The target is a heat shock protein DnaJ domain protein from Nitratifractor, possibly a single domain of it: MDIRKALEILGLPSLVTRREIKERYRQLARRYHPDRDEGDAARMGEINRAYETLMEYVENFRFRFDEEEINRHNPQASLNDKFKM

The starting design is a 92-residue minibinder: SLSPAERAQRARDNRVLMFTLIDDFRDKNPGVPEEVFEVLEEIAEEQGSHDEVIAETRAAAQRARENGNEEMARALEAAEQYFVDYFAAPAQ

The two are predicted to dock like this:
């Protein structure tokens, strides 16, 4: 499934955390799982496929842990390097 | 009446949901031994509906108490209650 389509199905913005994806999925699944009167097996399957698409992307994403990225998250470390001269 | 294919699809969809609920329970309950989650994941893999998962989690808790494993029993009872609460909550 296309990632843009998966975000659309789950009603998620383009900037989202892993936690937010899971929370939205659980909210939708509560509404559409087949044991509810409003349950919809086709909609539940669509939601599951969208969720699995996004979670696979997140699981395989390559995070940077080089000095540039470390300094971006820790400005004090970058400042300390400047004064170590 | 559900066809075999429809029943299989519902079981697959139930497993996706239940594994997500187990992960949420793990995140909210640091310090619970990993063995508890192995039991919960096995139950979710084997059962076809959330009601069956809840019933089997309760049964697993009872077996843990009978074996004197009170930590396991308490964690499984908490997991059961978490599942019950999720499915009882109003849809939004």
């Amino acid at each position: 499934m296309d990632i843009r389509k998966a975000l659309e199905i789950l009603g998620l913005p383009s900037l989202v955390t892993r936690r937010e994806i899971k929370e939205r999925y659980r909210q939708l699944a509560r509404r559409y799982h087949p044991d509810r009167d409003e349950g919809d097996a086709a909609r539940m399957g669509e939601i599951n496929r969208a969720y699995e698409t996004l979670m696979e992307y997140v699981e395989n994403f390559r995070f940077r842990f080089d000095e540039e990225e470390i300094n971006r998250h820790n400005p004090q470390a970058s400042l300390n390097d400047k004064f170590k001269m | 009446s559900l066809s075999p294919a429809e029943r299989a699809q519902r079981a697959r969809d139930n497993r996706v949901l239940m594994f997500t609920l187990i992960d949420d329970f793990r995140d909210k309950n640091p310090g619970v031994p990993e063995e508890v989650f192995e039991v919960l994941e096995e139950i979710a893999e084997e059962q076809g509906s959330h009601d069956e998962v809840i019933a089997e989690t309760r049964a697993a808790a009872q077996r843990a108490r009978e074996n004197g494993n009170e930590e396991m029993a308490r964690a499984l009872e908490a997991a059961e209650q978490y599942f019950v609460d999720y499915f009882a909550a109003p849809a939004q």

The target's site is rich in basic residues. Its helices present Lys22, Tyr25, Arg26, Ala29, Arg30, Asn48 and Tyr51, and a loop runs from His33 to Arg36. The binder meets it with helix 1, the start of helix 3, helix 4 and the tail. All structures here are computed, and every statement about binding rests on prediction rather than measurement. Each trial is compared with the reference, the best design so far, and all replacements are in the binder.

## Trial 1: Asp13 and Ala89

Serine in place of Asp13, with glycine in place of Ala89, produces essentially unaltered predicted binding. Serine still hydrogen-bonds to target Asn48, and glycine keeps the backbone hydrogen bond to target Arg36. The packing that both give up appears dispensable, or is offset by new contacts elsewhere.

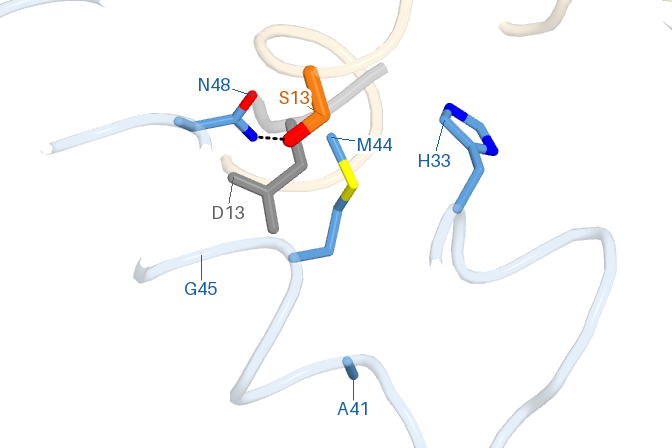
Serine in place of Asp13 near target Asn48, with the old side chain gray, the new one orange and target residues blue. Throughout, dashed lines are the polar contacts of just the one model drawn; the description keeps to bonds found in a majority of the models.

## Trial 2: Arg10 and Leu17

Lysine in place of Arg10, with glycine in place of Leu17, signals a large loss of predicted affinity. No reliable pose emerges. Arg10 had rested on target Pro34, and Leu17 on target Tyr25, Ala29 and Met44. Glycine removes a hydrophobic side chain and destabilizes helices, making it the likelier cause, though the effects are not separated.

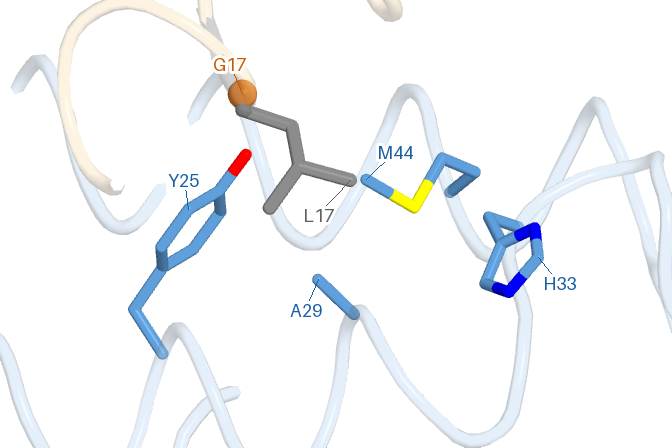
Glycine in place of Leu17, laid onto the reference pose, with target Tyr25, Ala29, His33 and Met44.

## Trial 3: Asp24

Given tyrosine in place of Asp24, the binder is expected to bind far worse. It can no longer be placed with confidence. Aspartate had packed against target Arg26 and formed a salt bridge with it, which a bulky, neutral ring presumably cannot make up for.

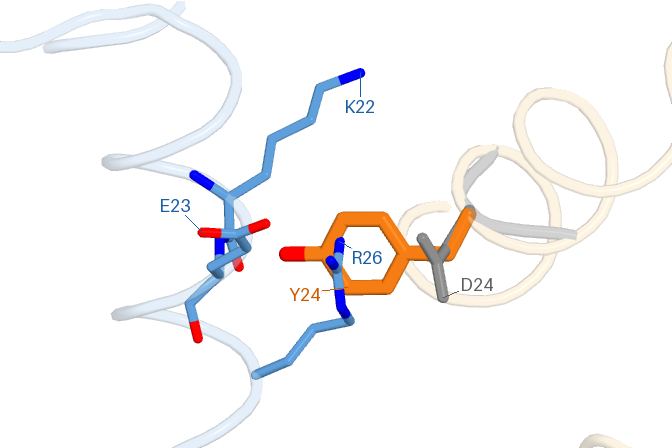
Tyrosine in place of Asp24, laid onto the reference pose, with target Lys22, Glu23 and Arg26.

## Trial 4: Tyr86

With glutamate in place of Tyr86, the modelled interaction is undermined. Glutamate gains a salt bridge to target Arg30 but gives up the ring's packing on target Arg26 and Arg30. Covering the arginines' long side chains seems to matter more here than matching their charge.

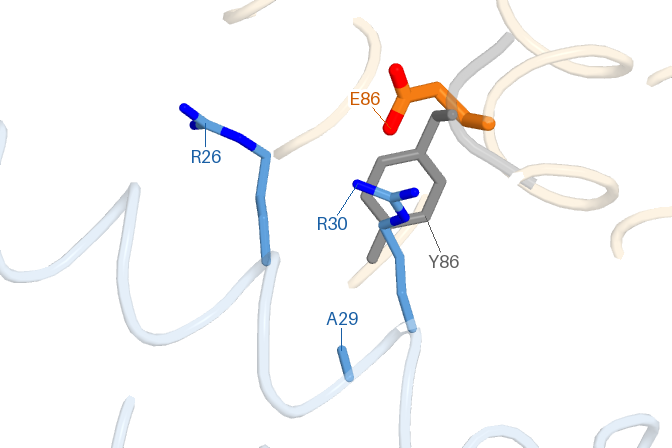
Glutamate in place of Tyr86, with target Arg26, Ala29 and Arg30.

## Trial 5: Val16 and His50

The predicted outcome for isoleucine in place of Val16, with asparagine in place of His50, is a gain. Isoleucine extends valine's packing on target Asn48 and Tyr51 to Glu52. Asparagine keeps the hydrogen bond to target Asp35 without histidine's packing. Neither can be credited alone, and both are carried into the new reference.

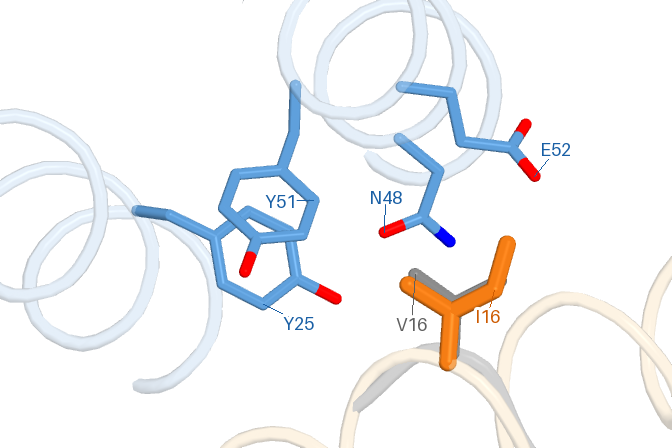
Isoleucine in place of Val16, with target Tyr25, Asn48, Tyr51 and Glu52.

## Trial 6: Asp51

Alanine in place of Asp51 yields much the same computed binding. It removes a negative charge close to target Asp35 and leaves almost no contact, so any repulsion there was probably minor.

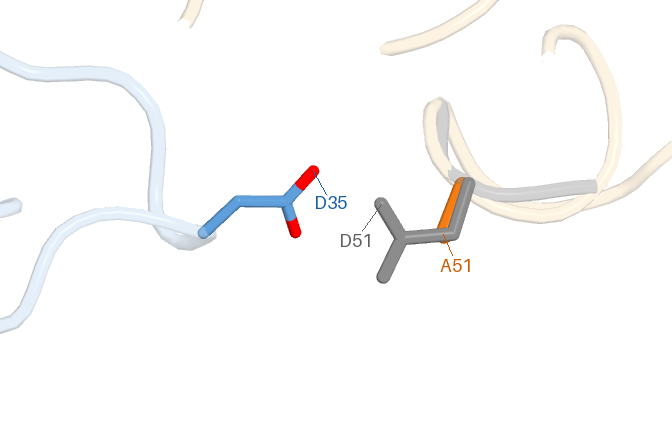
Alanine in place of Asp51, with target Asp35.

## Trial 7: Leu17

Lysine in place of Leu17 points to a steep fall in predicted affinity. Again no dependable pose is found. Lysine brings a charge to the largely nonpolar patch around target Tyr25 and Ala29. Together with the glycine variant, this suggests that the position needs a hydrophobic side chain.

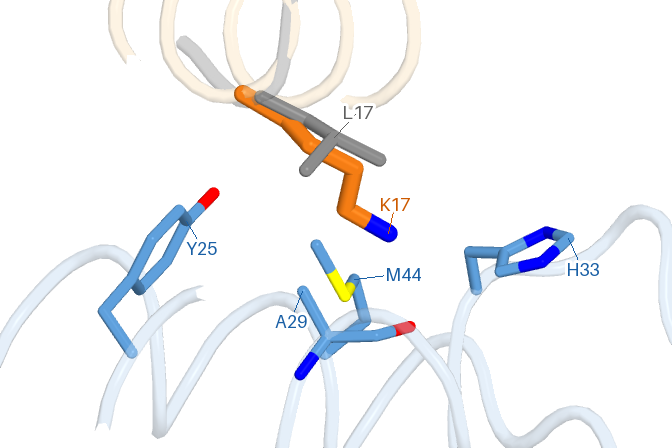
Lysine in place of Leu17, laid onto the reference pose, with target Tyr25, Ala29, His33 and Met44.

## Trial 8: Thr20

If the binder has asparagine in place of Thr20, it is predicted to bind better. In the reference, threonine only packs on target Tyr25. Asparagine packs on target Tyr25 and Arg26, and hydrogen-bonds to Arg26, Tyr51 and the backbone of Lys22. Its amide, both donor and acceptor, appears well matched to these polar groups. Asn20 joins the reference.

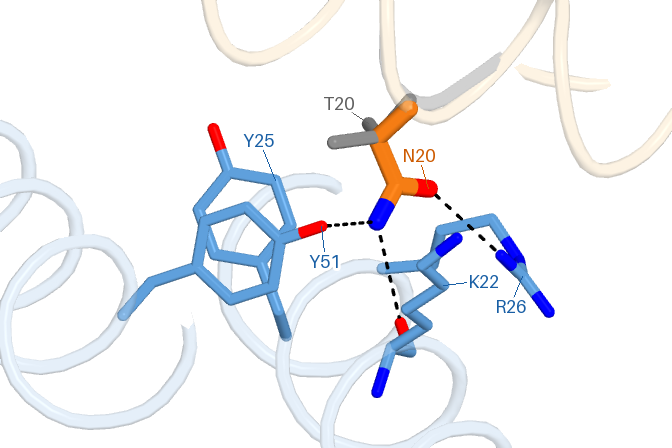
Asparagine in place of Thr20, with target Lys22, Tyr25, Arg26 and Tyr51.

## Trial 9: Tyr86

With phenylalanine in place of Tyr86, the modelled interaction is undisturbed. The hydroxyl's hydrogen bonding to the target backbone disappears, but the ring still covers target Arg26 and Arg30 and also meets Ala29. The ring thus seems to be the essential part.

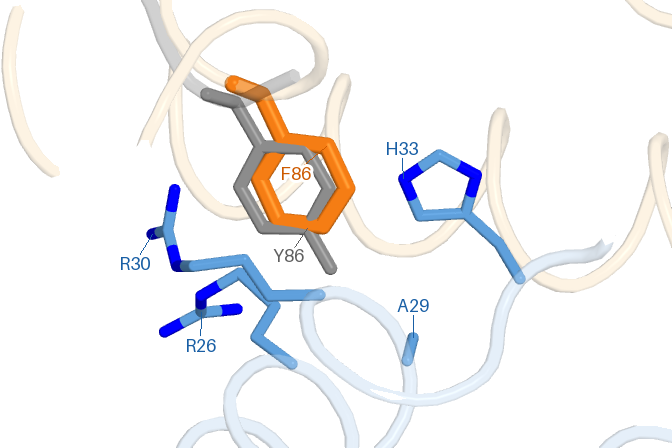
Phenylalanine in place of Tyr86, with target Arg26, Ala29, Arg30 and His33.

## Trial 10: Pro90

For tryptophan in place of Pro90, the computed result is a loss. Proline only grazed the target, whereas tryptophan packs on target Arg30, His33 and Arg36. However, binder Phe87 loses target His33 and binder Ala91 loses target Arg31, so the large ring may displace more than it adds.

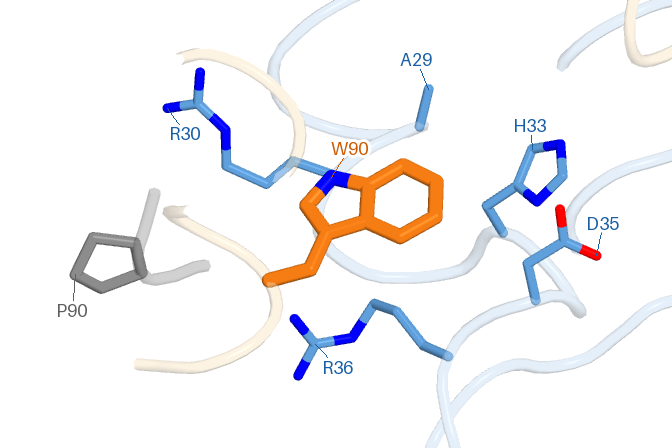
Tryptophan in place of Pro90, with the old binder laid onto the new pose, near target Arg30, His33 and Arg36.

## Trial 11: Ile16 and Asp23

Valine in place of Ile16, with glutamate in place of Asp23, leaves predicted binding about level. Valine keeps isoleucine's partners and adds target Tyr25, while glutamate loses the salt bridge to target Lys22. Either branched residue seems adequate at position 16, and the bridge may not be essential.

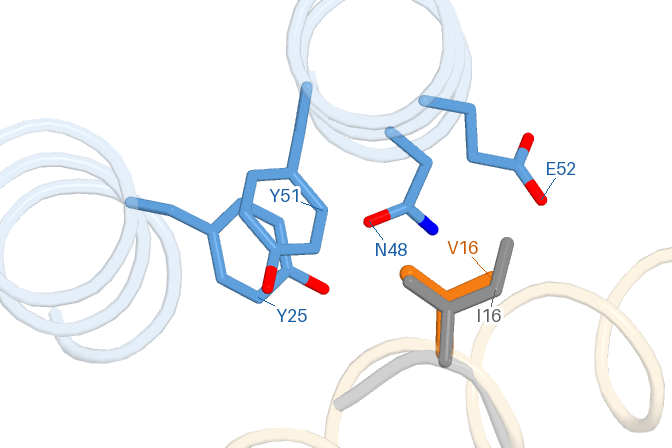
Valine in place of Ile16, with target Tyr25, Asn48, Tyr51 and Glu52.

## Trial 12: Ile16 and Phe87

Methionine in place of both Ile16 and Phe87 indicates a large drop in expected affinity. Both methionines keep their predecessors' target partners, although binder Leu17 no longer packs on target Tyr25. The contacts do little to explain so large an effect, and neither replacement can be singled out.

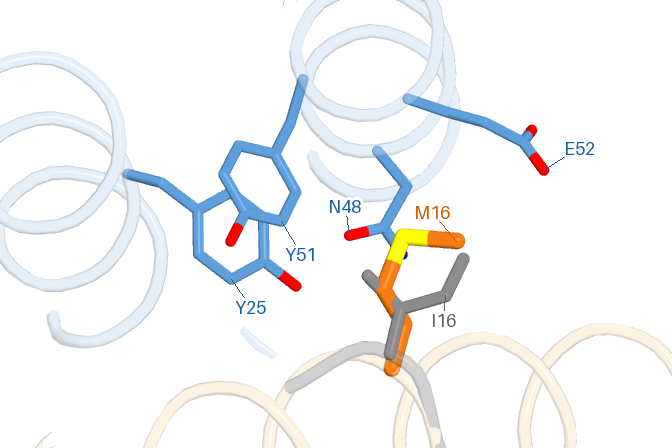
Methionine in place of Ile16, with target Tyr25, Asn48, Tyr51 and Glu52.

## Trial 13: Ile16 and Ala91

Given glutamate in place of Ile16 and aspartate in place of Ala91, the binder is predicted to bind far worse. Glu16 puts a like charge beside target Glu52, and Asp91 loses alanine's hold on target Arg31 and Arg36. Binder Leu17 again stops packing on target Tyr25. Any of these could contribute.

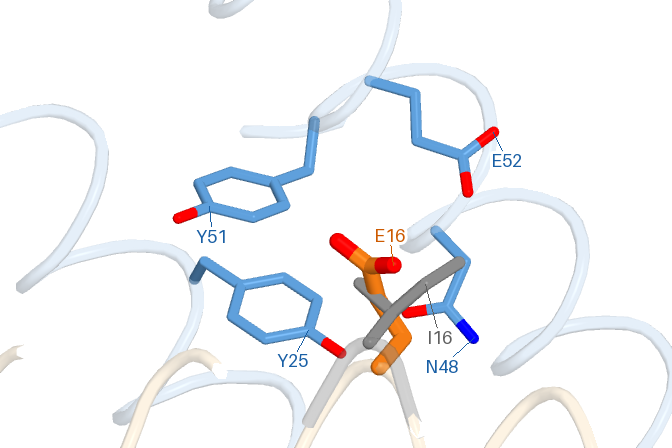
Glutamate in place of Ile16, with target Tyr25, Asn48, Tyr51 and Glu52.

## Trial 14: Ala91

With proline in place of Ala91, the computed interaction holds steady. Proline packs on target Arg31 and Arg36 as alanine did, and its constrained backbone is apparently acceptable in the tail.

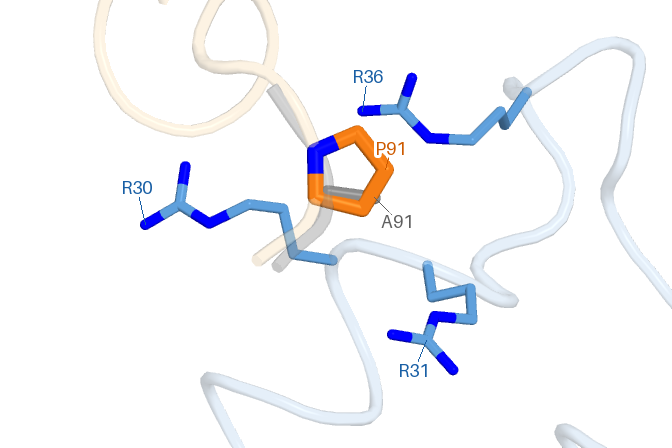
Proline in place of Ala91, with target Arg30, Arg31 and Arg36.

## Trial 15: Phe87 and Ala91

The predicted outcome for tryptophan in place of Phe87, with phenylalanine in place of Ala91, is roughly a tie. Trp87 reaches beyond target His33 to Arg30 and Arg36, and Phe91 adds target Arg30. The contacts do not explain why this broader coverage brings no benefit.

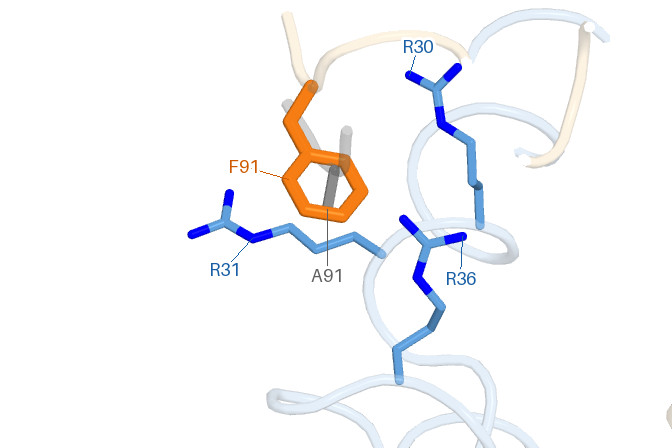
Phenylalanine in place of Ala91, with target Arg30, Arg31 and Arg36.

## Trial 16: Asp23 and Ala89

Glutamate in place of both Asp23 and Ala89 produces little change in modelled binding. Glu23 forms salt bridges with target Arg18 and Lys22. Glu89 forms one with target Arg30 but loses the backbone hydrogen bond to Arg36. Such ion pairs may barely repay the cost of shedding water.

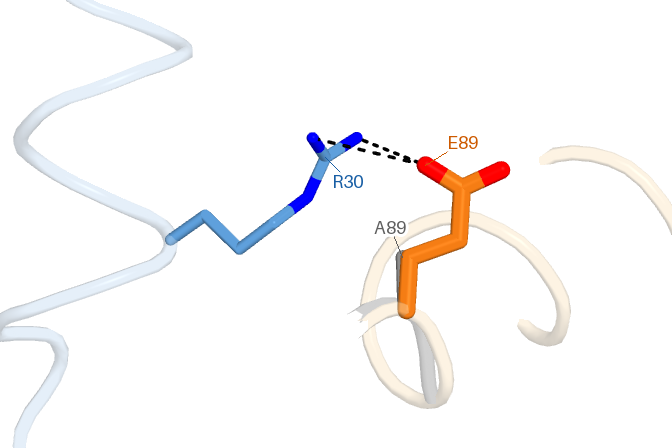
Glutamate in place of Ala89, with target Arg30.

## Trial 17: Phe87 and Gln92

Leucine in place of Phe87, with aspartate in place of Gln92, registers as neutral for predicted affinity. Leucine still packs on target His33, suggesting that an aromatic ring is optional there. Asp92 adds a backbone hydrogen bond to target Arg31, which glutamine scarcely touched.

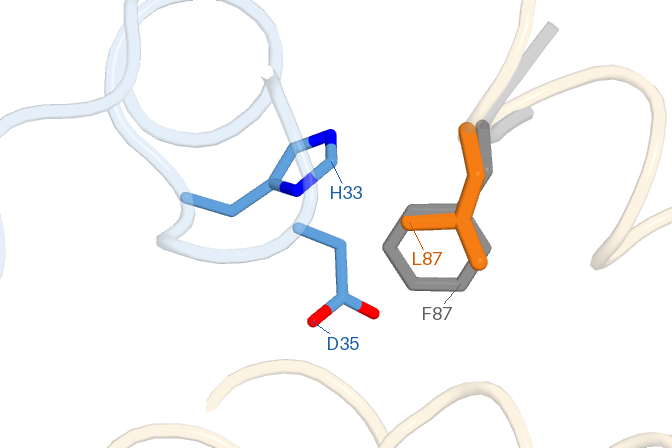
Leucine in place of Phe87, with target His33 and Asp35.

## Trial 18: Tyr86 and Ala91

With tryptophan in place of Tyr86 and phenylalanine in place of Ala91, the binder is expected to bind about as well. Tryptophan lacks tyrosine's hydrogen bonds but covers target Arg26, Ala29, Arg30 and His33, again consistent with a need for a ring. Phe91 keeps target Arg31 and loses Arg36.

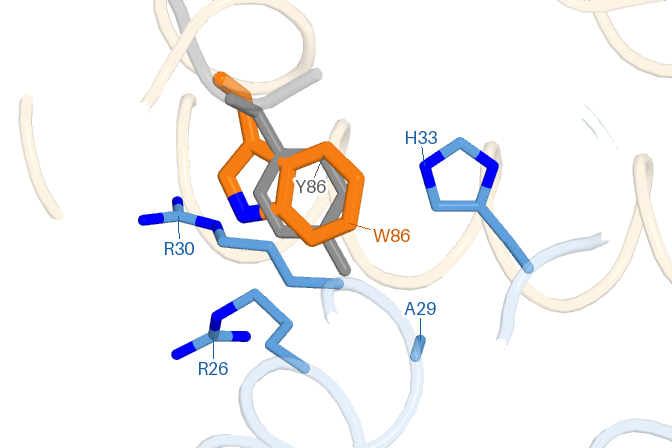
Tryptophan in place of Tyr86, with target Arg26, Ala29, Arg30 and His33.

## What the target wants

The best design is that of trial 8, which carries Ile16, Asn20 and Asn50 and is predicted to bind far better than the start: SLSPAERAQRARDNRILMFNLIDDFRDKNPGVPEEVFEVLEEIAEEQGSNDEVIAETRAAAQRARENGNEEMARALEAAEQYFVDYFAAPAQ

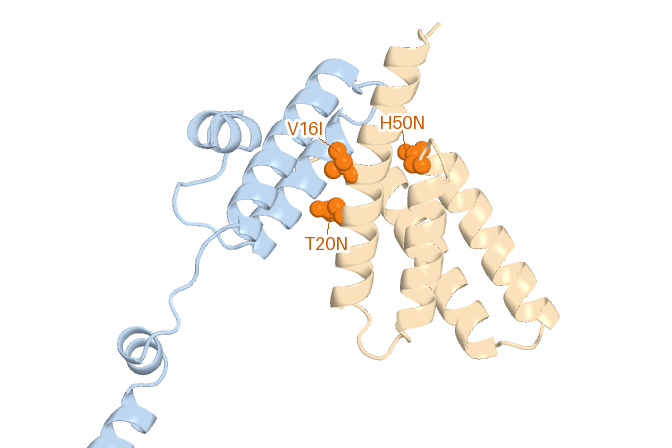
The final complex, with the target pale blue, the binder pale orange and side chains that differ from the start as orange spheres.

The predictions favor an interface centered on binder helix 1. They prefer hydrophobic Leu17 against target Tyr25 and Ala29, Asn20 hydrogen-bonded among target Lys22, Arg26 and Tyr51, and Asp24 paired with target Arg26. Isoleucine or valine suits position 16, and asparagine at 50 is compatible with target Asp35. On helix 4, they favor an aromatic ring at 86 over target Arg26 and Arg30, and accept phenylalanine, leucine or tryptophan at 87 against target His33.

They disfavor lysine at 17, tyrosine at 24, glutamate at 86 and tryptophan at 90. Glycine at 17 and methionine or glutamate at 16 are also suspect, though seen only alongside other replacements. Although the site is basic, extra acidic residues bring no predicted gain in these trials, and neither does added bulk in the tail.